The target is an AsnC family transcriptional regulator from Bacteroidales.

Target sequence: METLDKIDLQILRVLQENARLTTKELAARVSLSSTPVFERLKRLEANGYIKKYMAIVDAEKLHQGFIVFCKVKMTRLNRDIAQDFSRIVQGIPEVTECYNISGSYDYLLKIHAKDMKHYQAFILNVLGTIEHLSSLESVFVMDELKHTYGIHF

Starting nanobody, numbered sequentially along the chain: QVQLQESGGGLVQAGGSLRLSCAASRSTGSILTMNWYRQPPGMQRELVATIRSDDKTYYADSVKGRFTISRDRARNTVYLQMNSLKPEDTGVYYCNALFFNMAAISLERYWGQGTQVTVSS

Folding the sequences together gives this model.
Amino acid sequence: METLDKIDLQILRVLQENARLTTKELAARVSLSSTPVFERLKRLEANGYIKKYMAIVDAEKLHQGFIVFCKVKMTRLNRDIAQDFSRIVQGIPEVTECYNISGSYDYLLKIHAKDMKHYQAFILNVLGTIEHLSSLESVFVMDELKHTYGIHF
Amino acid sequence: QVQLQESGGGLVQAGGSLRLSCAASRSTGSILTMNWYRQPPGMQRELVATIRSDDKTYYADSVKGRFTISRDRARNTVYLQMNSLKPEDTGVYYCNALFFNMAAISLERYWGQGTQVTVSS
């Protein structure tokens, strides 16, 4: 069983708030010197506890703040159809998230678009061409009330 | 709610021809694609032909050059002209349509009841 100690967890918590800290700054936050923090950080990265470092950009300022959740139902679903759907969605840049979900629909997609007109064209010209699609429901985001990055642990 | 009604099936000799029709009831949306599927005896349903709203078409390899899909936009009707029929073409033929609802920006696929096509040797 792989477990992280208290210091490893605190490093991850601090990085979720600010990943631009130097090793020295991070070490101060966890009350260690730089060398043991650097070694722990490299281990956390190497073991995949830290997947990637990324900037979070403001979609509204880039005119990509129109958010829609799409619920998609397939006519039928088997391994080949699911693999094809996943492959197709991986190639669609407007779709930032895709989940296989339970309930009445098979997939939930998060889509960023410029506006309603561009979203409508996207549905008609991109998603509407997907083979085996049975239905698609658009759920428009009226207001973003809470959007936190990172997880609690 | 959209209803699809197929017609034109029947018994035909190998090498013969049939023309299937599928009439769609009117709805508040627009038709994005209309399709013909078939289900051979004891087998799974398979796509035969597609016609898109821009009139682009697709055909399964097994029917290319023998089948032609077309439509009458005024009557909301799609046709499948089936020529040079083979016993392997025997099955229940289903029409379906993918509708776009502009008001909700949603898609919904509807199926017809099916029409039997039997090709004797």
């Amino acid at each position: 069983m792989e477990t992280l100690d208290k210091i490893d967890l605190q490093i991850l918590r601090v990085l979720q708030e600010n990943a631009r800290l130097t090793t020295k700054e991070l070490a101060a936050r966890v009350s260690l010197s730089s060398t043991p923090v650097f070694e722990r950080l490299k281990r956390l990265e190497a073991n995949g506890y830290i997947k990637k470092y990324m900037a979070i950009v403001d979609a509204e300022k880039l005119h990509q703040g129109f958010i829609v959740f799409c619920k998609v139902k397939m006519t039928r679903l088997n391994r080949d159809i699911a693999q094809d759907f996943s492959r197709i969605v991986q190639g669609i840049p407007e779709v930032t998230e895709c989940y296989n979900i339970s309930g009445s629909y098979d997939y939930l997609l998060k889509i960023h678009a410029k506006d309603m007109k561009h979203y409508q064209a996207f549905i008609l010209n991109v998603l509407g061409t997907i083979e085996h699609l049975s239905s698609l429901e658009s759920v428009f985001v009226m207001d973003e009330l809470k959007h936190t990055y990172g997880i609690h642990f | 709610q959209v209803q699809l009604q197929e017609s034109g099936g029947g018994l035909v000799q190998a090498g013969g021809s049939l023309r299937l029709s599928c009439a769609a009831s009117r709805s508040t949306g627009s038709i994005l694609t209309m399709n013909w599927y078939r289900q051979p005896p004891g087998m799974q349903r398979e796509l035969v032909a597609t016609i898109r709203s821009d009139d682009k078409t697709y055909y399964a390899d097994s029917v290319k050059g023998r089948f032609t899909i077309s439509r009458d936009r005024a009557r909301n009707t799609v046709y499948l002209q089936m020529n040079s029929l083979k016993p392997e073409d025997t099955g229940v033929y289903y029409c379906n349509a993918l509708f776009f609802n502009m008001a909700a920006i949603s898609l919904e696929r509807y199926w017809g009841q099916g029409t039997q096509v039997t090709v004797s040797s």

All structures and effects on binding described here are computer predictions, not measurements.

The L32G mutant is predicted to bind more weakly than the starting design, which remains the template. Leu32, in the binder's CDR1, rests against Leu124 and Gly128 in a helical part of the target. Glycine has no side chain to cover this nonpolar patch, a likely reason that the mutant cannot be placed reliably on the target.

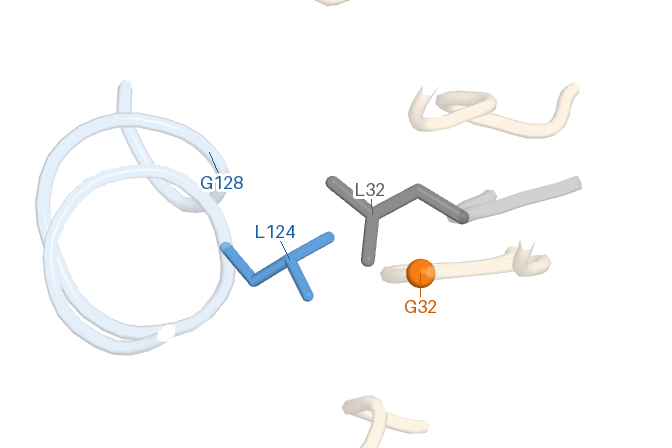
L32G beside target Leu124 and Gly128, with the old side chain in gray, the new residue in orange and target residues in blue. The close-ups each come from a single predicted structure, whose polar contacts are dashed; the text counts only contacts that most of the models share.

I105L, in CDR3, is also predicted to bind more weakly and is dropped. Ile105 sits among target Met116, Tyr119, Gln120, Ile123 and Phe140, and its backbone hydrogen-bonds to Ser138. Leucine is similarly hydrophobic but branches one carbon further out, so shape may be the problem, although the mutant's pose is too uncertain to tell.

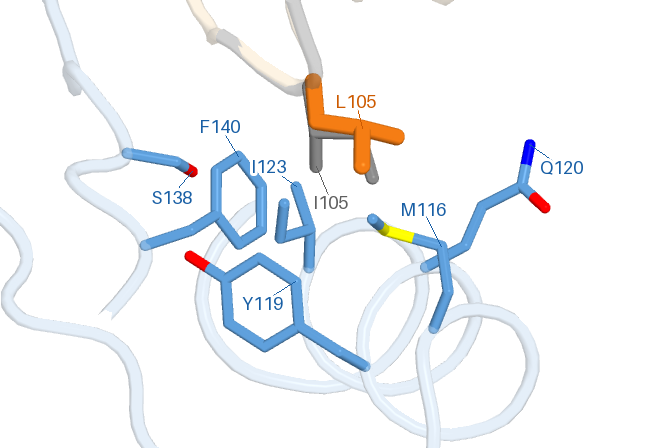
I105L among target Met116, Tyr119, Gln120, Ile123, Ser138 and Phe140.

A mutant combining L98I, F100Y, S106Y and R109K in CDR3 is predicted to bind far more weakly and is discarded. In the template, Phe100 lies against target Gln120, Ile123 and Leu124, Arg109 hydrogen-bonds to the backbone of target Leu133 and Ser134, and binder Leu98 and Ser106 only graze the surface. A hydroxyl at 100 could be costly to bury, and lysine may not reproduce arginine's bonding. No dependable complex emerges, however, and no single change can be blamed.

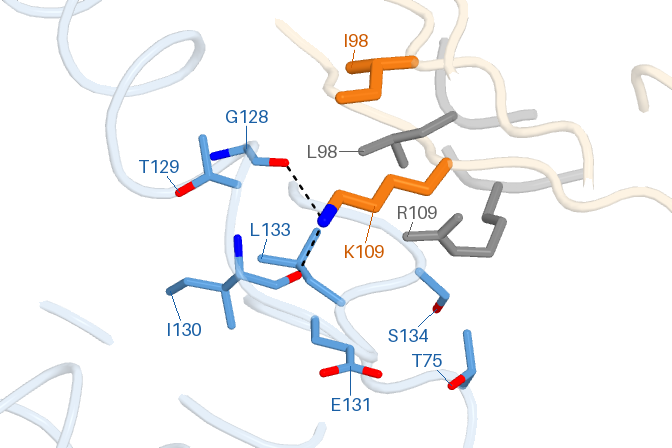
R109K and L98I near target Thr75, Gly128, Leu133 and Ser134.

With T33D in CDR1, the nanobody is predicted to bind more tightly, and this mutant becomes the template. Neither threonine nor aspartate makes a lasting contact with the target, and elsewhere binder Leu107 loses touch with target Leu133. The contacts do not explain the gain.

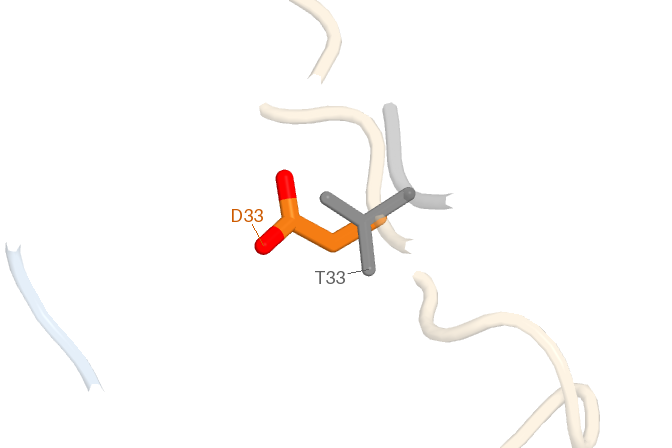
T33D, with no target residue close enough to be drawn.

Carrying F100V, S106V, L107F and E108A in CDR3, the next mutant is predicted to bind far more weakly, so the template stands. Binder Leu107 normally nestles against target Ile123 and Leu136 and pairs its backbone with that of Leu136, while its neighbors Ser106 and Glu108 make only glancing contact. Shrinking Phe100 and enlarging Leu107 may spoil the fit around target Ile123, which both touch. The mutant has no reliable pose, and the effects of its changes cannot be separated.

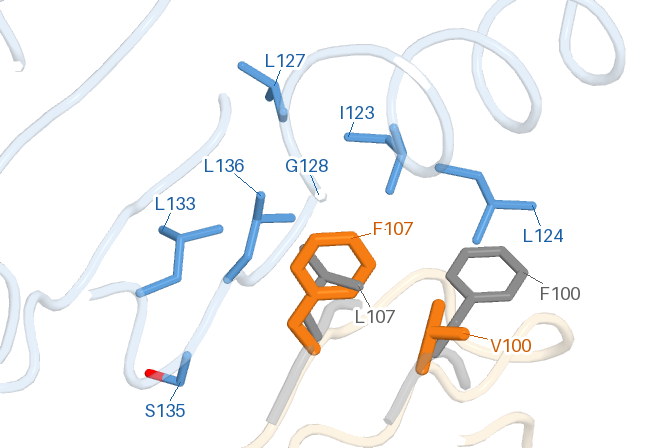
L107F and F100V with target Ile123, Leu124, Leu133 and Leu136.

The CDR2 mutant S53R is predicted to bind more tightly. Ser53 has no stable contact, whereas the much longer arginine lies against target Leu124 and hydrogen-bonds to Asn125. The gain plausibly comes from this reach, with an aliphatic stem suited to the leucine and a polar tip suited to the asparagine. S53R joins T33D in the template.

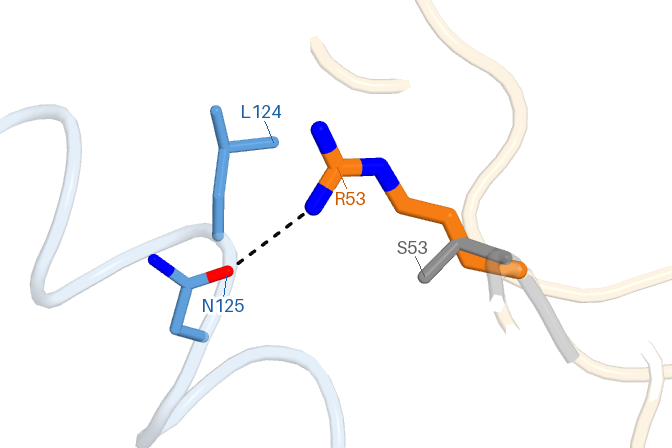
S53R next to target Leu124 and Asn125.

L32F gives a nanobody that is predicted to bind more weakly, and leucine stays. Phenylalanine meets the same target residues, Leu124 and Gly128, but binder Arg52 loses a hydrogen bond to the backbone of target Thr129. The larger ring finds no new partner and may disturb its neighbors. Since glycine also fares worse here, the site appears to prefer a side chain of intermediate size.

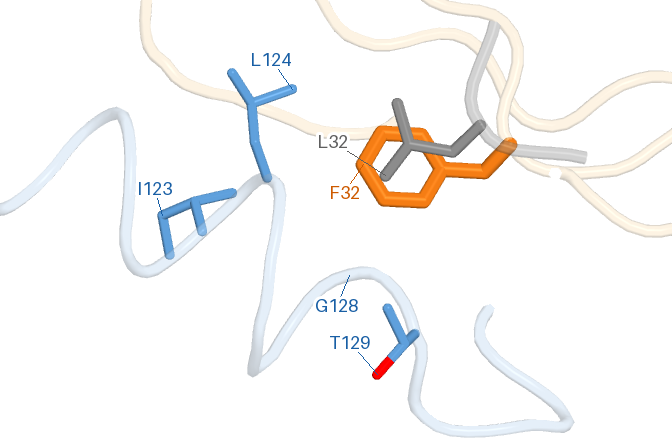
L32F with target Ile123, Leu124, Gly128 and Thr129.

The I105M mutant is predicted to bind about as tightly as the template and does not replace it. Methionine keeps the contacts with target Met116, Gln120, Ile123 and Phe140 and the backbone bond to Ser138, but not the contact with Tyr119. Binder Met102 settles against target Gln120, while binder Leu98 parts from target Leu133. These small gains and losses may cancel.

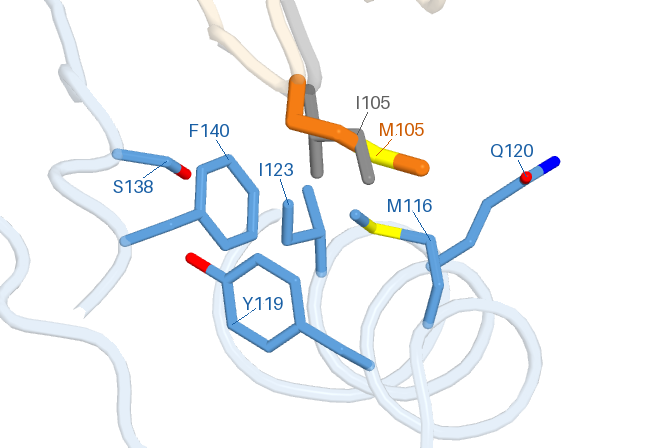
I105M among target Met116, Tyr119, Gln120, Ile123, Ser138 and Phe140.

When I31A, K56S, M102A and I105M are made together, the mutant is predicted to bind more tightly, and all four changes enter the template. Positions 31 in CDR1 and 56 in CDR2 have no persistent target contact before or after, and alanine at 102 gives up a faint one with target Gln120. Met105 sits as it does in the single mutant. Binder Arg52 loses its bond to target Thr129, and binder Leu98 its contact with target Leu133. Because I105M alone is neutral, the gain presumably needs at least one of the other changes, but the contacts do not show why.

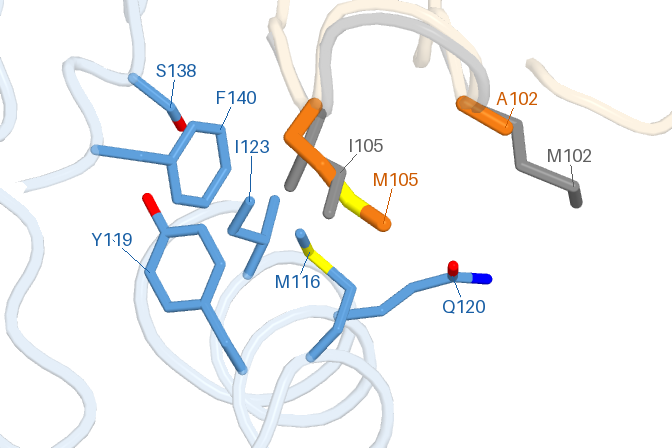
I105M and M102A with target Met116, Tyr119, Gln120, Ile123, Ser138 and Phe140.

M105F leaves predicted binding essentially unchanged, and methionine is retained. The ring preserves methionine's contacts and restores the one with target Tyr119. This largely hydrophobic pocket seems to have room for an aromatic group without rewarding it, so bulk alone is unlikely to explain the earlier result with leucine.

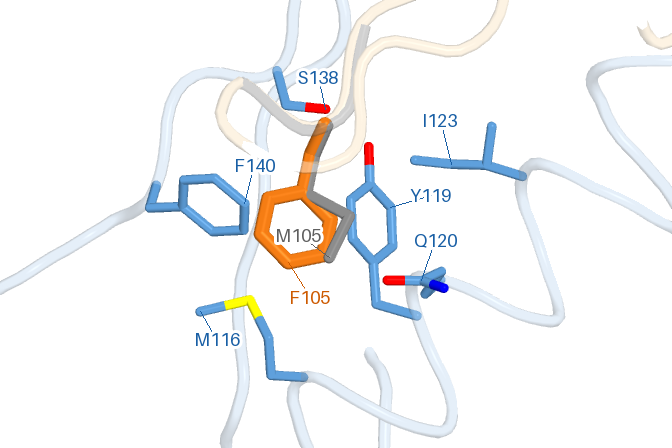
M105F among target Met116, Tyr119, Gln120, Ile123, Ser138 and Phe140.

The mutant with G29L, D55G, L107I and E108D is predicted to bind more weakly and is set aside. Positions 29 in CDR1 and 55 in CDR2 form no regular contact in either version. Ile107 keeps leucine's interactions with target Ile123 and Leu136, adding contact with Leu133 and a backbone hydrogen bond to Ser135. Binder Asp108 also bonds to that serine, and binder Leu98 regains target Leu133. The added contacts do not account for the loss, a reminder that a busier interface need not be a better one.

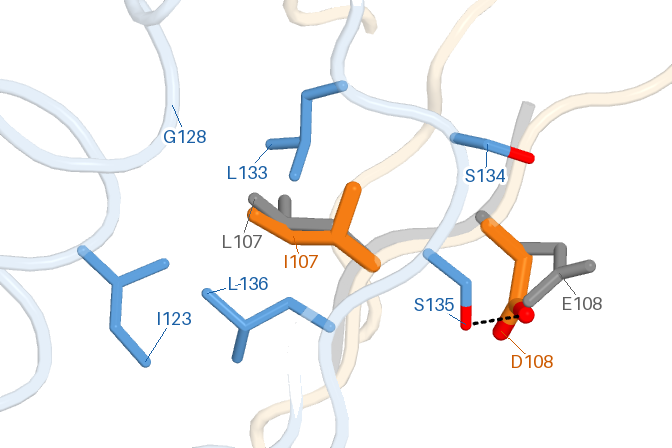
L107I and E108D near target Ile123, Leu133, Ser135 and Leu136.

With E108L, predicted binding is about the same, and the template keeps glutamate. Either side chain only brushes target Ser134 and Ser135, which may be why exchanging a charged group for a nonpolar one matters so little. A salt bridge appears between binder Arg52 and target Glu131, without a net benefit.

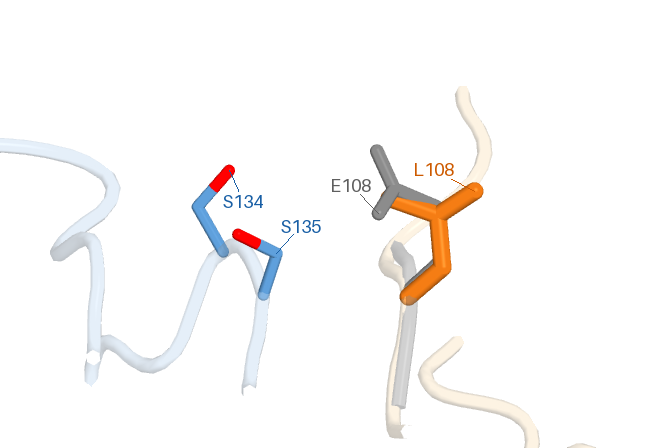
E108L beside target Ser134 and Ser135.

The R109G mutant is predicted to bind far more weakly, so arginine stays. Glycine maintains the main-chain pairing with target Ser134, but loses arginine's side-chain contact with that residue and its hydrogen bond to the backbone of target Leu133. Renewed contact between binder Leu98 and target Leu133 does not compensate. The arginine side chain probably fastens this end of CDR3 to the target strand, and glycine's flexibility may add to the cost.

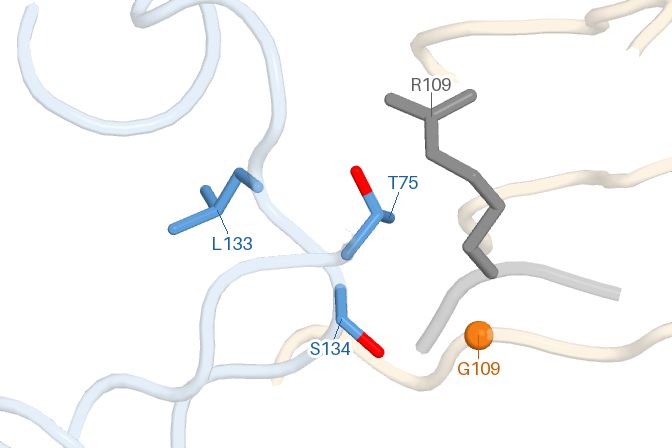
R109G with target Thr75, Leu133 and Ser134.

Combining L32G, F100K, S106F and L107A yields a mutant predicted to bind far more weakly, and none of these changes is kept. Binder Leu32, Phe100 and Leu107 together cover target Ile123, Leu124, Gly128 and Leu136, while binder Ser106 is peripheral. Trimming both leucines and putting a charge at 100 would remove much of this nonpolar cover, which may be why no trustworthy pose is found. Of these changes, only L32G is shown to be unfavorable alone.

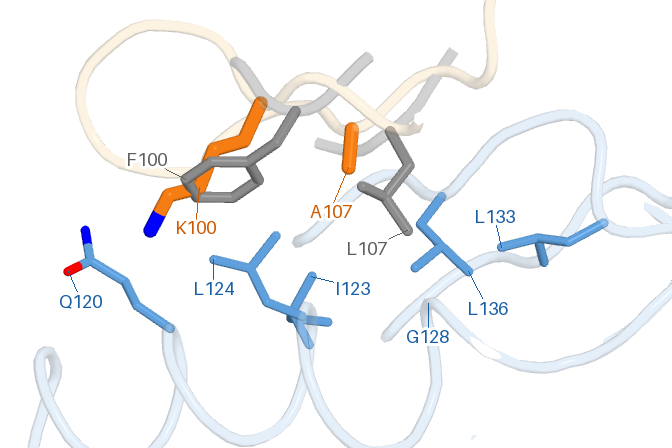
L107A and F100K near target Gln120, Ile123, Leu124 and Leu136.

A mutant bearing R53K, L98I, M105T and L107V is predicted to bind far more weakly, leaving the template as it is. Arg53 ordinarily leans on target Leu124, binder Leu98 skims the surface, and binder Met105 and Leu107 both meet target Ile123. The small, polar threonine and the shorter valine may underfill their hydrophobic sites. With an uncertain pose and four simultaneous changes, this remains a guess.

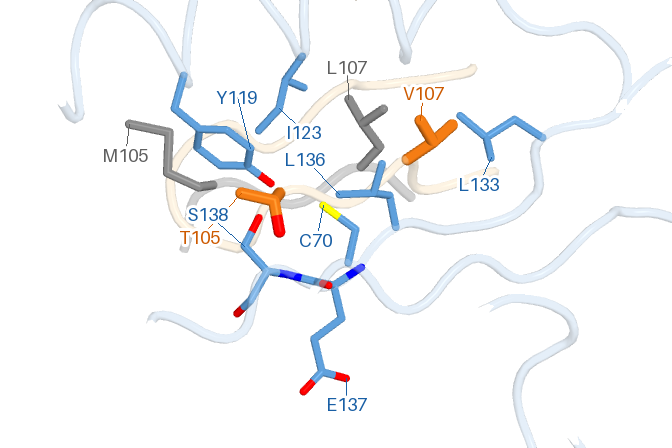
M105T and L107V, with the mutant laid onto the template's pose, near target Tyr119, Ile123, Leu136 and Ser138.

The best design carries I31A, T33D, S53R, K56S, M102A and I105M. It is predicted to bind far more tightly than the starting nanobody, and its interface is modelled with confidence.

Final sequence: QVQLQESGGGLVQAGGSLRLSCAASRSTGSALDMNWYRQPPGMQRELVATIRRDDSTYYADSVKGRFTISRDRARNTVYLQMNSLKPEDTGVYYCNALFFNAAAMSLERYWGQGTQVTVSS

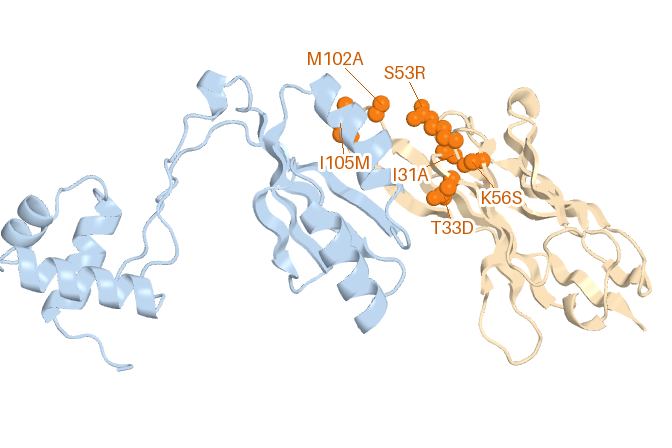
The final complex, with the target in pale blue, the binder in pale orange and side chains that differ from the start as orange spheres.

The predictions favor a binder that covers the target's helical surface around Ile123 and Leu124 with nonpolar side chains, while CDR3 hydrogen-bonds along the strand from Ser134 to Ser138. On the binder, this means a medium-sized hydrophobic residue at 32, where leucine does better than glycine or phenylalanine, and isoleucine, methionine or phenylalanine at 105. Arginine is favored at 53, to reach target Leu124, and at 109, to bond with the target backbone. Binder Phe100 and Leu107 are central and seem best kept, although they are changed only alongside other residues. Asp33 and the combined changes at 31, 56, 102 and 105 help for reasons the contacts leave open, and position 108 accepts glutamate or leucine. The predictions argue against glycine at 32 or 109, leucine at 105, and reshaping several of the main contact residues at once.